# Fitting an antibody Fv to aldehyde dehydrogenase

A methionine stood out at this site on aldehyde dehydrogenase, offering its flexible, nonpolar side chain from a helix just ahead of a loop of mixed polar and greasy residues. We followed a ranked series of antibody Fv variants against that surface. All structures were computed, and the effect of each replacement was judged from the predicted interface rather than measured.

The target sequence: MAIFILKERATSRSMVVRARCTSCARTVAVENAGAEGTMVWRDPNLSSVELVRETDKPGLILKSD

The starting design: VH: QVQLVQSGAEVKKPGSSVKVSCKASGGSFSSYGINWVRQAPGQGLEWMGGIYPGYGVINYAQKFQGRVTITADKSTSTAYMELSSLRSEDTAVYYCARELYDESLKFPILDVWGQGTTVTVSS VL: QSVLTQPPSASGTPGQRVTISCSGSSSNIGLLIVNWYQQLPGTAPKLLIYDDNERPSGVPDRFSGSKSGTSASLAISGLQSEDEADYYCAALDEDLVSWVFGGGIKLTVL

Co-folded model of the target and the binder:
């Protein structure tokens, strides 16, 4: 299991999910979608998905505006 | 059923621009994407870009950035693709295709295609 | 060159089973799904297979799709003369943020 950040490209909307893989992370996002609908979380053209890698260095994982 | 009807064939000179329209009927125009794919004579399919009116997103293939402009008019359910600085290698059939996603699918598909618009670039 | 790799052609005889391949990467076929399109001469592409192995209504069950790792296959059993067409694999790509296609396979029915 790993941690993924999904970000909508047109807005600041994002999700942090636990999943086994990138496509699995998109499934979790779809299951938790709100008024934005589900298409945005399935399509790389509409949202990104990024694996949060473990590291010993401090760093920014997610910033919400 | 959704249908996509494209504008008619165009003959253009090098250096000019072409704007192809794609009118959608059926379905909710804001609920899906419209993608543009071209095919040069005897060659394969090449994605140019897409527009997602309900999400306010436009994406372009890197190869066409700077020359292609994709727009949509929600009131007429019409998408447009404009290609500028035309060259002879831009001679191709230009297709629009609907990108659909719903709960019956794992991922989006390009399920409905327009009939194609032939653009010929010659002196 | 195309992002997805397909052989340029294939051939078979009526009644034969033929397999058409498509090779991608971990950013497309490996992470997402593959679709297949049939293009008859002079016509727009037609969706043949979606979600790796599902058939739309109206597509005969002799067409089947499969995926393993970063590669996909389209199998056509009971080959018929009307199956002579170009076949494209297609996928979304997480890195390119685009739709990507194979170069197409021209299938000849002898």
């Amino acid at each position: 299991m790993a941690i993924f950040i999904l970000k909508e490209r047109a807005t600041s909307r994002s999700m942090v999910v636990r999943a086994r893989c990138t496509s699995c992370a998109r499934t979790v996002a779809v299951e938790n979608a709100g008024a934005e609908g589900t298409m945005v979380w399935r399509d790389p053209n509409l949202s990104s998905v990024e694996l949060v890698r473990e590291t010993d260095k401090p760093g920014l994982i997610l910033k919400s505006d | 059923q959704v249908q996509l009807v494209q504008s008619g064939a165009e003959v253009k000179k090098p250096g000019s621009s072409v704007k192809v329209s794609c009118k959608a009927s059926g379905g909710s125009f804001s609920s899906y994407g419209i993608n543009w794919v071209r095919q040069a004579p005897g060659q394969g399919l090449e994605w140019m870009g897409g527009i997602y009116p309900g999400y306010g997103v436009i994406n372009y293939a890197q190869k066409f950035q700077g020359r292609v402009t994709i727009t949509a008019d929600k009131s007429t359910s019409t998408a447009y693709m404009e290609l500028s600085s035309l060259r002879s290698e831009d001679t191709a059939v230009y297709y629009c295709a609907r990108e659909l996603y719903d709960e019956s699918l794992k991922f989006p598909i390009l399920d409905v295609w327009g009939q194609g618009t032939t653009v010929t670039v010659s002196s | 060159q195309s992002v997805l790799t397909q052989p340029p052609s294939a051939s078979g005889t009526p009644g034969q089973r033929v397999t058409i391949s498509c090779s991608g990467s971990s950013s497309n076929i490996g992470l997402l799904i593959v679709n297949w399109y049939q293009q008859l001469p002079g016509t727009a592409p037609k969706l043949l297979i979606y979600d790796d192995n599902e058939r739309p209504s109206g597509v005969p069950d002799r067409f089947s799709g499969s995926k393993s790792g970063t590669s996909a296959s389209l199998a056509i059993s009971g080959l018929q003369s009307e199956d002579e067409a170009d076949y494209y694999c297609a996928a979304l790509d997480e890195d390119l943020v685009s739709w990507v296609f194979g170069g197409g396979i021209k299938l000849t029915v002898l």

Numbering ran sequentially along each chain, and every antibody residue is marked here as heavy or light. At the start, the heavy chain's second and third binding loops, CDR-H2 and CDR-H3, covered target M39, R42, N45 and L46. The light chain met target T22, R26 and P44. Each variant was compared with the reference, the best design up to that point.

## 1. Heavy position 101

Replacing Y with R at heavy position 101 was expected to hurt. The CDR-H3 tyrosine had rested against target T38, M39 and R42, with a hydrogen bond to R42. The arginine variant could not be placed reliably, but losing the ring and bringing a positive charge near target R42 were both plausible costs.

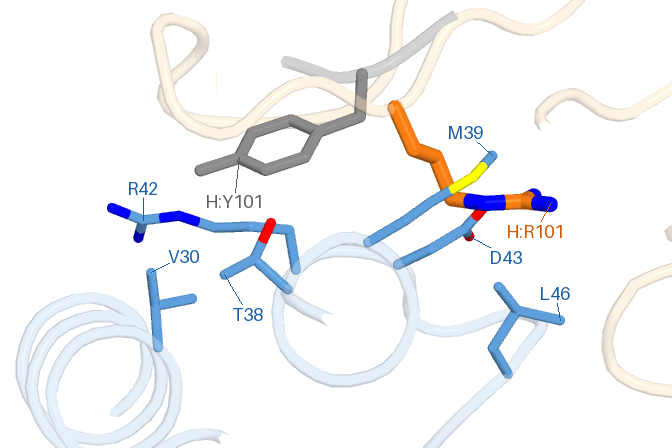
Y (gray) to R (orange) at heavy position 101, overlaid on the reference pose, with target T38, M39 and R42 in blue. Throughout, dashed lines are the polar contacts of just the one model drawn; some don't hold up in repeat predictions, and the text doesn't count them.

## 2. Heavy position 55

Y to L at heavy position 55 was predicted to hurt. In CDR-H2, tyrosine had hydrogen-bonded to the backbone of target E36 and V40 while lying against M39, V40 and L46. Leucine lacked the hydroxyl and the broad ring, which may have mattered, although no dependable pose emerged to show it.

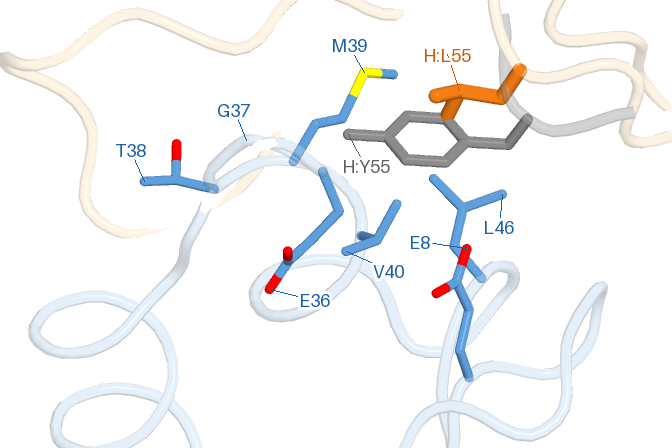
Y to L at heavy position 55, with target E36, M39, V40 and L46.

## 3. Heavy position 56

G to A at heavy position 56 was expected to make little difference, and the reference stood. This CDR-H2 glycine had no consistent partner on the target. Alanine grazed target A10, while heavy F107 lost contact with target S23, and neither shift seemed to count for much.

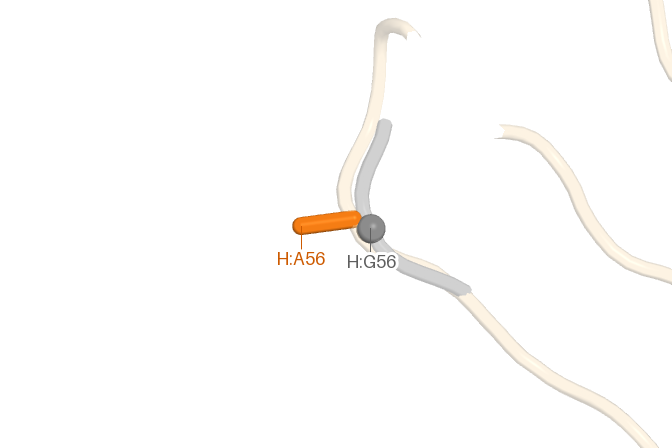
G to A at heavy position 56, with no target residue near enough to draw.

## 4. Heavy position 33

The prediction for G to M at heavy position 33 was that it would hurt. Glycine, in CDR-H1, had only brushed target M39. A long side chain may have found no room there, though the variant's pose was too uncertain to tell.

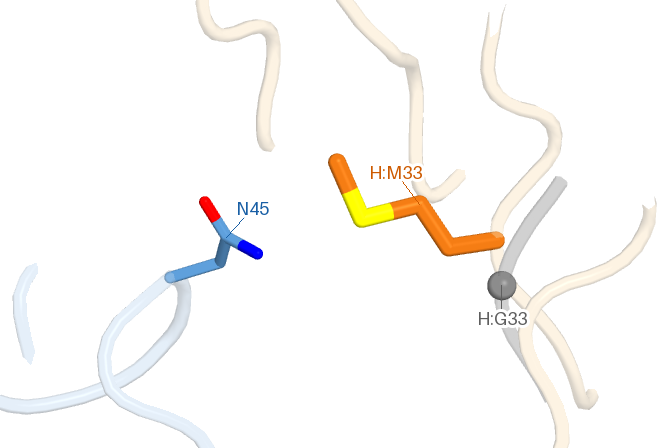
G to M at heavy position 33, with target N45.

## 5. Heavy position 52

Changing Y to I at heavy position 52 was expected to hurt, leaving the starting design as the reference. This CDR-H2 ring had spanned target M39, N45 and L46 and formed a hydrogen bond with N45. The variant gave no trustworthy pose, but an isoleucine side chain could not have supplied that bond and probably covered less surface.

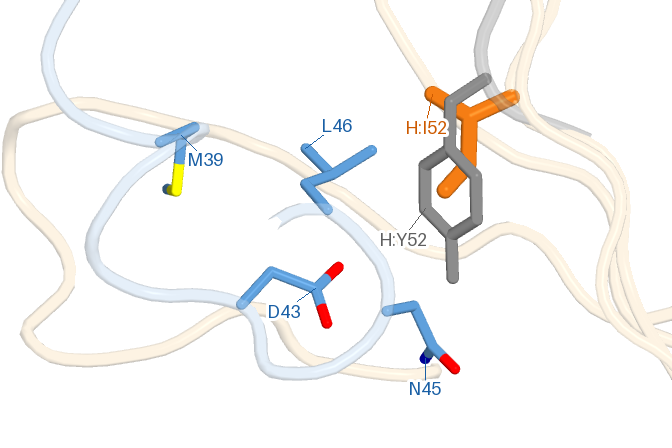
Y to I at heavy position 52, with target M39, D43, N45 and L46.

## 6. Heavy position 99

E to T at heavy position 99 was expected to help, and this variant became the reference. The CDR-H3 glutamate had leaned on target M39 while holding its negative charge near target D43. The smaller, neutral threonine just skimmed D43, presumably relieving the repulsion.

The neighbours adjusted as well. Heavy Y101 settled against target D43 and L46, gaining a hydrogen bond to D43. Heavy Y52 and Y55 let go of target M39, and heavy Y55 lost its bond to the backbone of target E36.

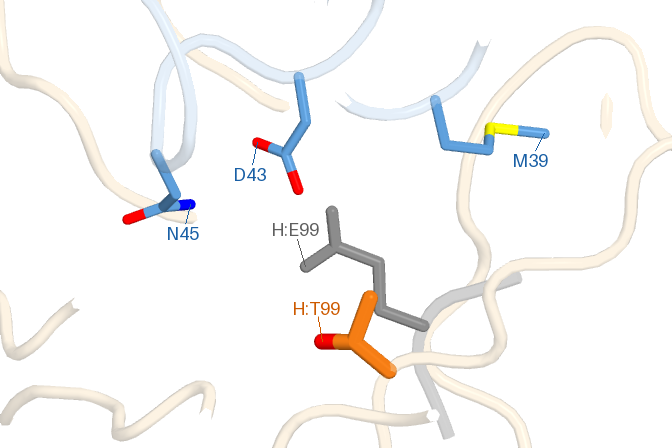
E to T at heavy position 99, with target M39, D43 and N45.

## 7. Light position 32

L to F at light position 32 was predicted to help and was carried forward. Both side chains, in CDR-L1, sat against target P44. Aromatic faces often pair well with proline rings, so a better fit to the same partner was a reasonable inference. The gain came even though light E94 lost its close packing with target T22, R26 and P44.

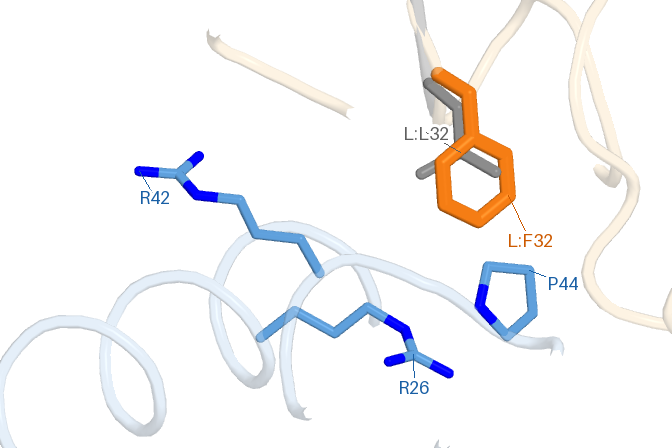
L to F at light position 32, with target R26, R42 and P44.

## 8. Heavy position 55

Y to P at heavy position 55 was expected to hurt, so tyrosine stayed. Its ring had covered target V40 and L46, whereas proline made only glancing contact with target A10 and L46. Heavy Y52 shifted its packing from target N45 to M39 and D43, taking over the hydrogen bond to D43 from heavy Y101. Proline probably removed useful surface and may also have bent the loop.

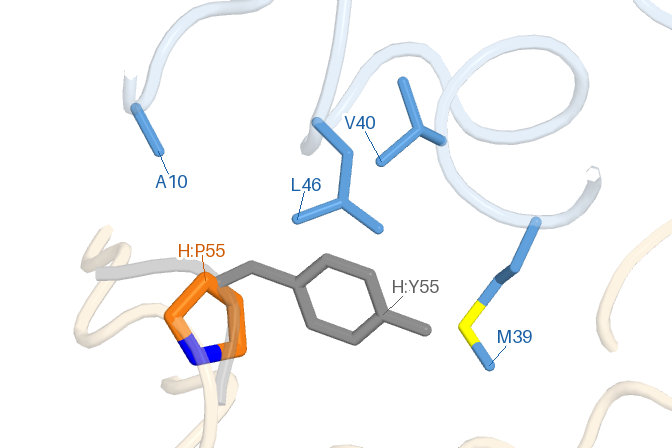
Y to P at heavy position 55, with target A10, M39, V40 and L46.

## 9. Light position 31

The replacement of L with D at light position 31 was expected to help, and it joined the reference. Leucine, in CDR-L1, had lain against target T22 and S23. Aspartate kept the contact with S23 and added a hydrogen bond to it, while light E94 regained target T22. These small, hydroxyl-bearing helix residues apparently preferred a polar partner.

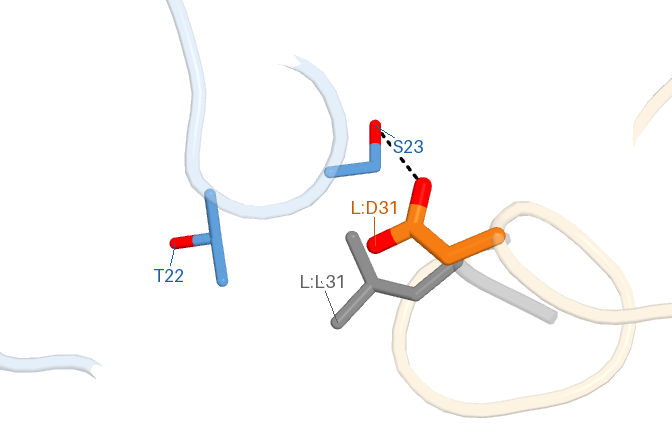
L to D at light position 31, with target T22 and S23.

## 10. Light position 92

L to A at light position 92 came out about neutral in the prediction and was not kept. The CDR-L3 leucine had reached target D43 and P44, and alanine reached only P44. Heavy F107 moved onto both target residues, perhaps making up for the missing bulk.

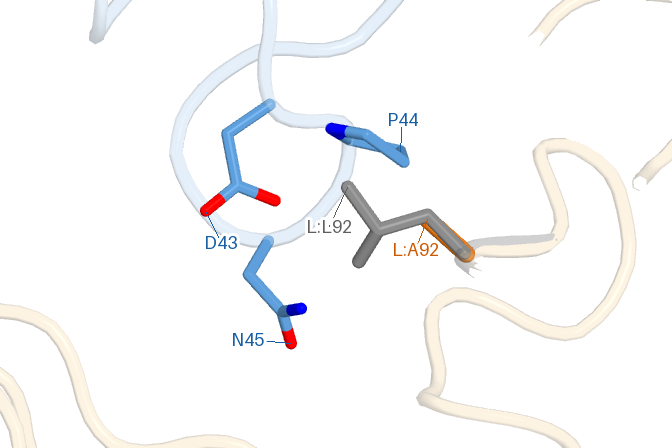
L to A at light position 92, with target D43, P44 and N45.

## 11. Light position 33

I to G at light position 33 was expected to help, giving us a new reference. Neither residue made a lasting contact with the target, so the contacts did not explain the result. An effect on the shape of CDR-L1, next to light D31 and F32, was only a possibility.

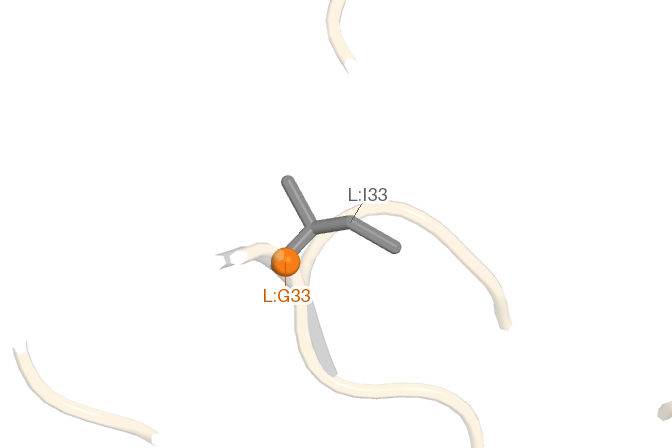
I to G at light position 33, with no target residue within drawing distance.

## 12. Heavy position 107

Going from F to S at heavy position 107 was predicted to hurt. The CDR-H3 phenylalanine had only light contact with target M39 and R42, and serine retained just the touch on M39. Light L92 lost target D43, although light V97 gained target N45. The ring may have mattered more for supporting nearby loops than for its own contacts.

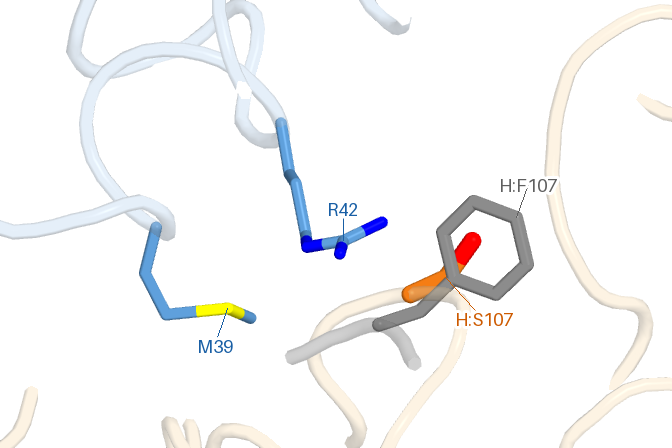
F to S at heavy position 107, with target M39 and R42.

## 13. Heavy position 55

Y to L at heavy position 55, now made on the updated reference, was expected to hurt badly. Leucine held on to target L46 but lost V40. Heavy Y52 switched its hydrogen bond from target N45 to D43, and heavy Y101 came away from D43. New contacts from heavy V57 to target A10 and heavy N59 to target N45 did not compensate. As with proline, removing the ring seemed to unsettle the neighbouring tyrosines.

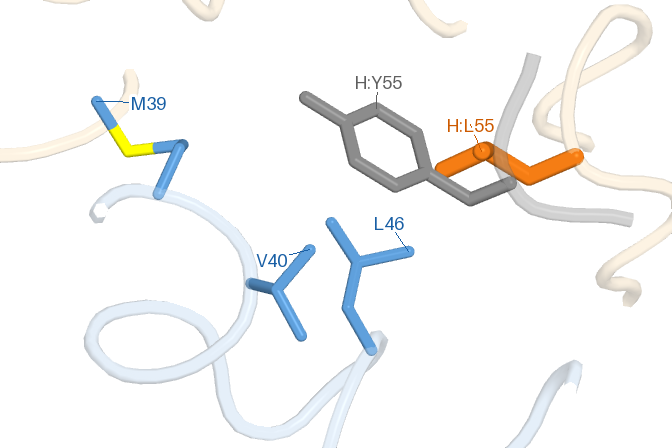
Y to L at heavy position 55, with target M39, V40 and L46.

## 14. Light position 92

L to R at light position 92 was expected to hurt. Arginine formed a salt bridge with target D43 and a hydrogen bond with target N45, but gave up leucine's snug fit against D43 and P44. Since the tolerated alanine had kept P44, losing that contact or burying a bulky charge probably outweighed the new bonds.

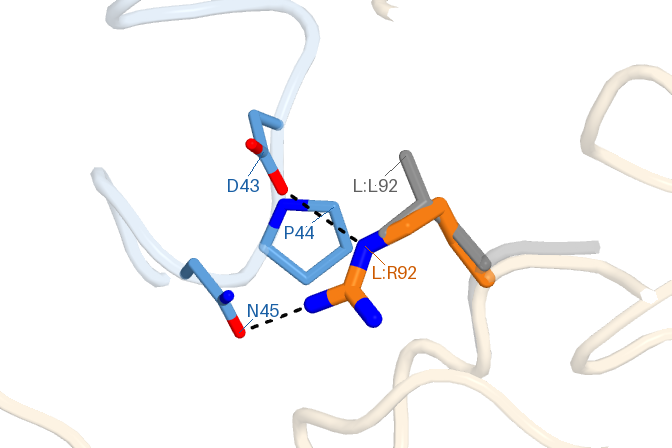
L to R at light position 92, with target D43, P44 and N45.

## 15. Heavy position 56

With G to R at heavy position 56, no real change was expected, and glycine remained. Each residue merely grazed target A10. Together with the earlier alanine, this suggested a position at the rim of the interface, with room to spare and little to gain.

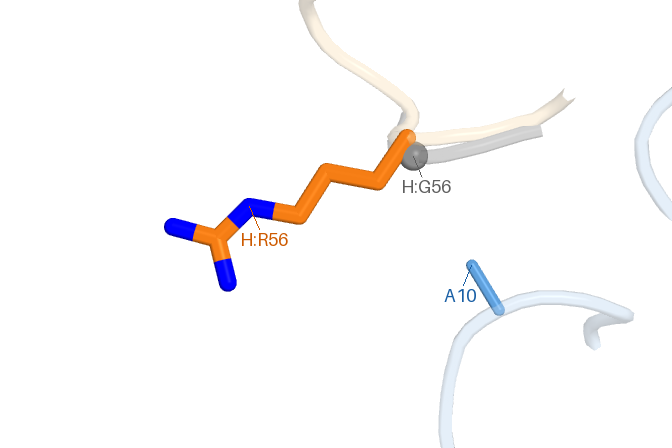
G to R at heavy position 56, with target A10.

## 16. Light position 93

D to F at light position 93 was predicted to hurt severely. The CDR-L3 aspartate had scarcely reached target P44, and the variant had no reliable placement. So faint a contact could not account for the loss; perhaps aspartate had helped hold the loop in shape.

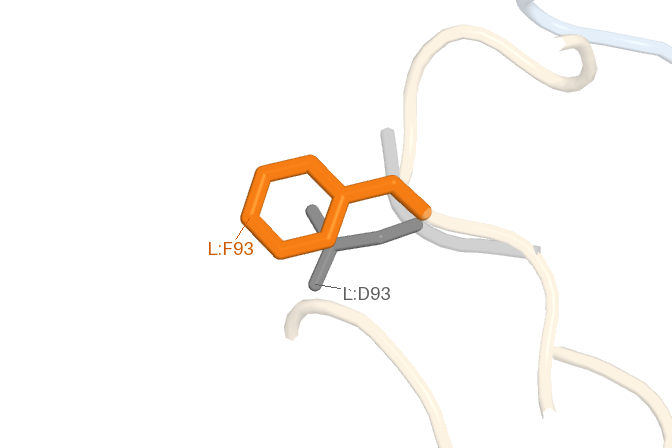
D to F at light position 93, overlaid on the reference pose, with no target residue close enough to show.

## 17. Heavy position 106

K to G at heavy position 106 was expected neither to help nor to hurt, and lysine was retained. This CDR-H3 residue bonded to target R42 through its own backbone. Glycine preserved that hydrogen bond, which was probably why the side chain could be spared.

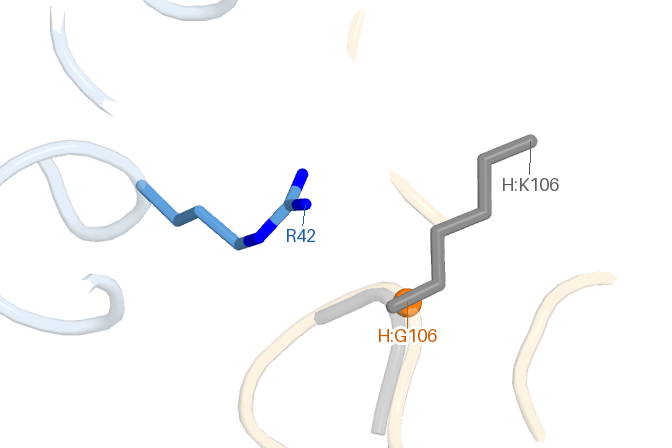
K to G at heavy position 106, with target R42.

## 18. Heavy position 103

E to Y at heavy position 103 was expected to hurt a great deal. The CDR-H3 glutamate had nestled against target G37 and T38, hydrogen-bonding to both the backbone and side chain of T38. Tyrosine found no stable contact, while heavy P108 lost target M39 and light L92 lost target D43. The carboxylate appeared to anchor the loop at the start of the target helix.

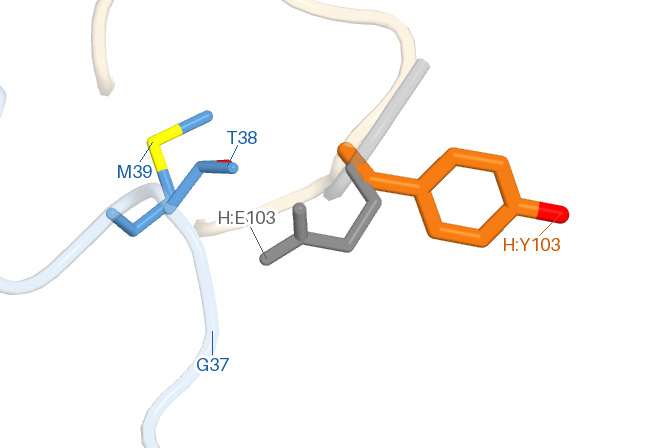
E to Y at heavy position 103, with target G37, T38 and M39.

## The resulting design and the target's preferences

The best design was variant 11, whose modelled interface was confident and ranked far above that of the start. It carried E to T at heavy position 99, together with L to D at light position 31, L to F at light position 32 and I to G at light position 33.

Its sequence: VH: QVQLVQSGAEVKKPGSSVKVSCKASGGSFSSYGINWVRQAPGQGLEWMGGIYPGYGVINYAQKFQGRVTITADKSTSTAYMELSSLRSEDTAVYYCARTLYDESLKFPILDVWGQGTTVTVSS VL: QSVLTQPPSASGTPGQRVTISCSGSSSNIGDFGVNWYQQLPGTAPKLLIYDDNERPSGVPDRFSGSKSGTSASLAISGLQSEDEADYYCAALDEDLVSWVFGGGIKLTVL

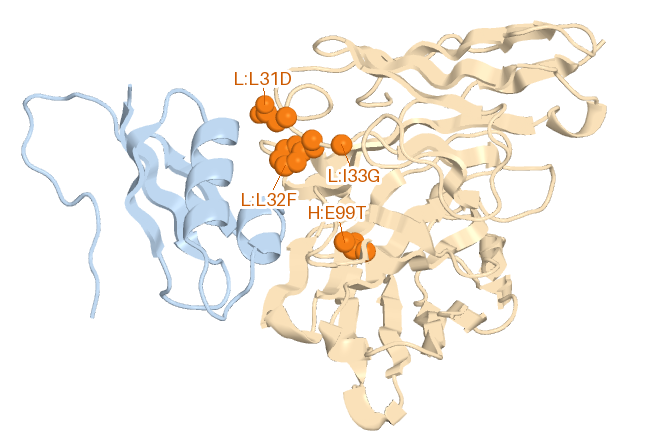
The whole final complex, with the target pale blue, the antibody pale orange and side chains that differ from the start as orange spheres.

What, then, did this target want? On the heavy chain, the predictions favored tyrosines at positions 52, 55 and 101, with rings over target M39, V40 and L46 and hydrogen bonds to target D43 and N45. They also favored glutamate at heavy 103 to grip target T38, neutral threonine at heavy 99 beside target D43, and phenylalanine over serine at heavy 107.

On the light chain, they favored a hydrogen-bond acceptor at position 31 facing target S23, with an aromatic ring at light 32 and a nonpolar side chain at light 92 around target P44. Glycine at light 33 and aspartate at light 93 were preferred for less obvious reasons. Light E94 paired with target R26 but was never varied.

Heavy positions 56 and 106 tolerated the replacements tried. The things to avoid, by these predictions, were an acid at heavy 99, bulk at heavy 33, arginine at light 92, aromatic rings in place of the acids at heavy 103 and light 93, and the loss of any of the central heavy-chain tyrosines.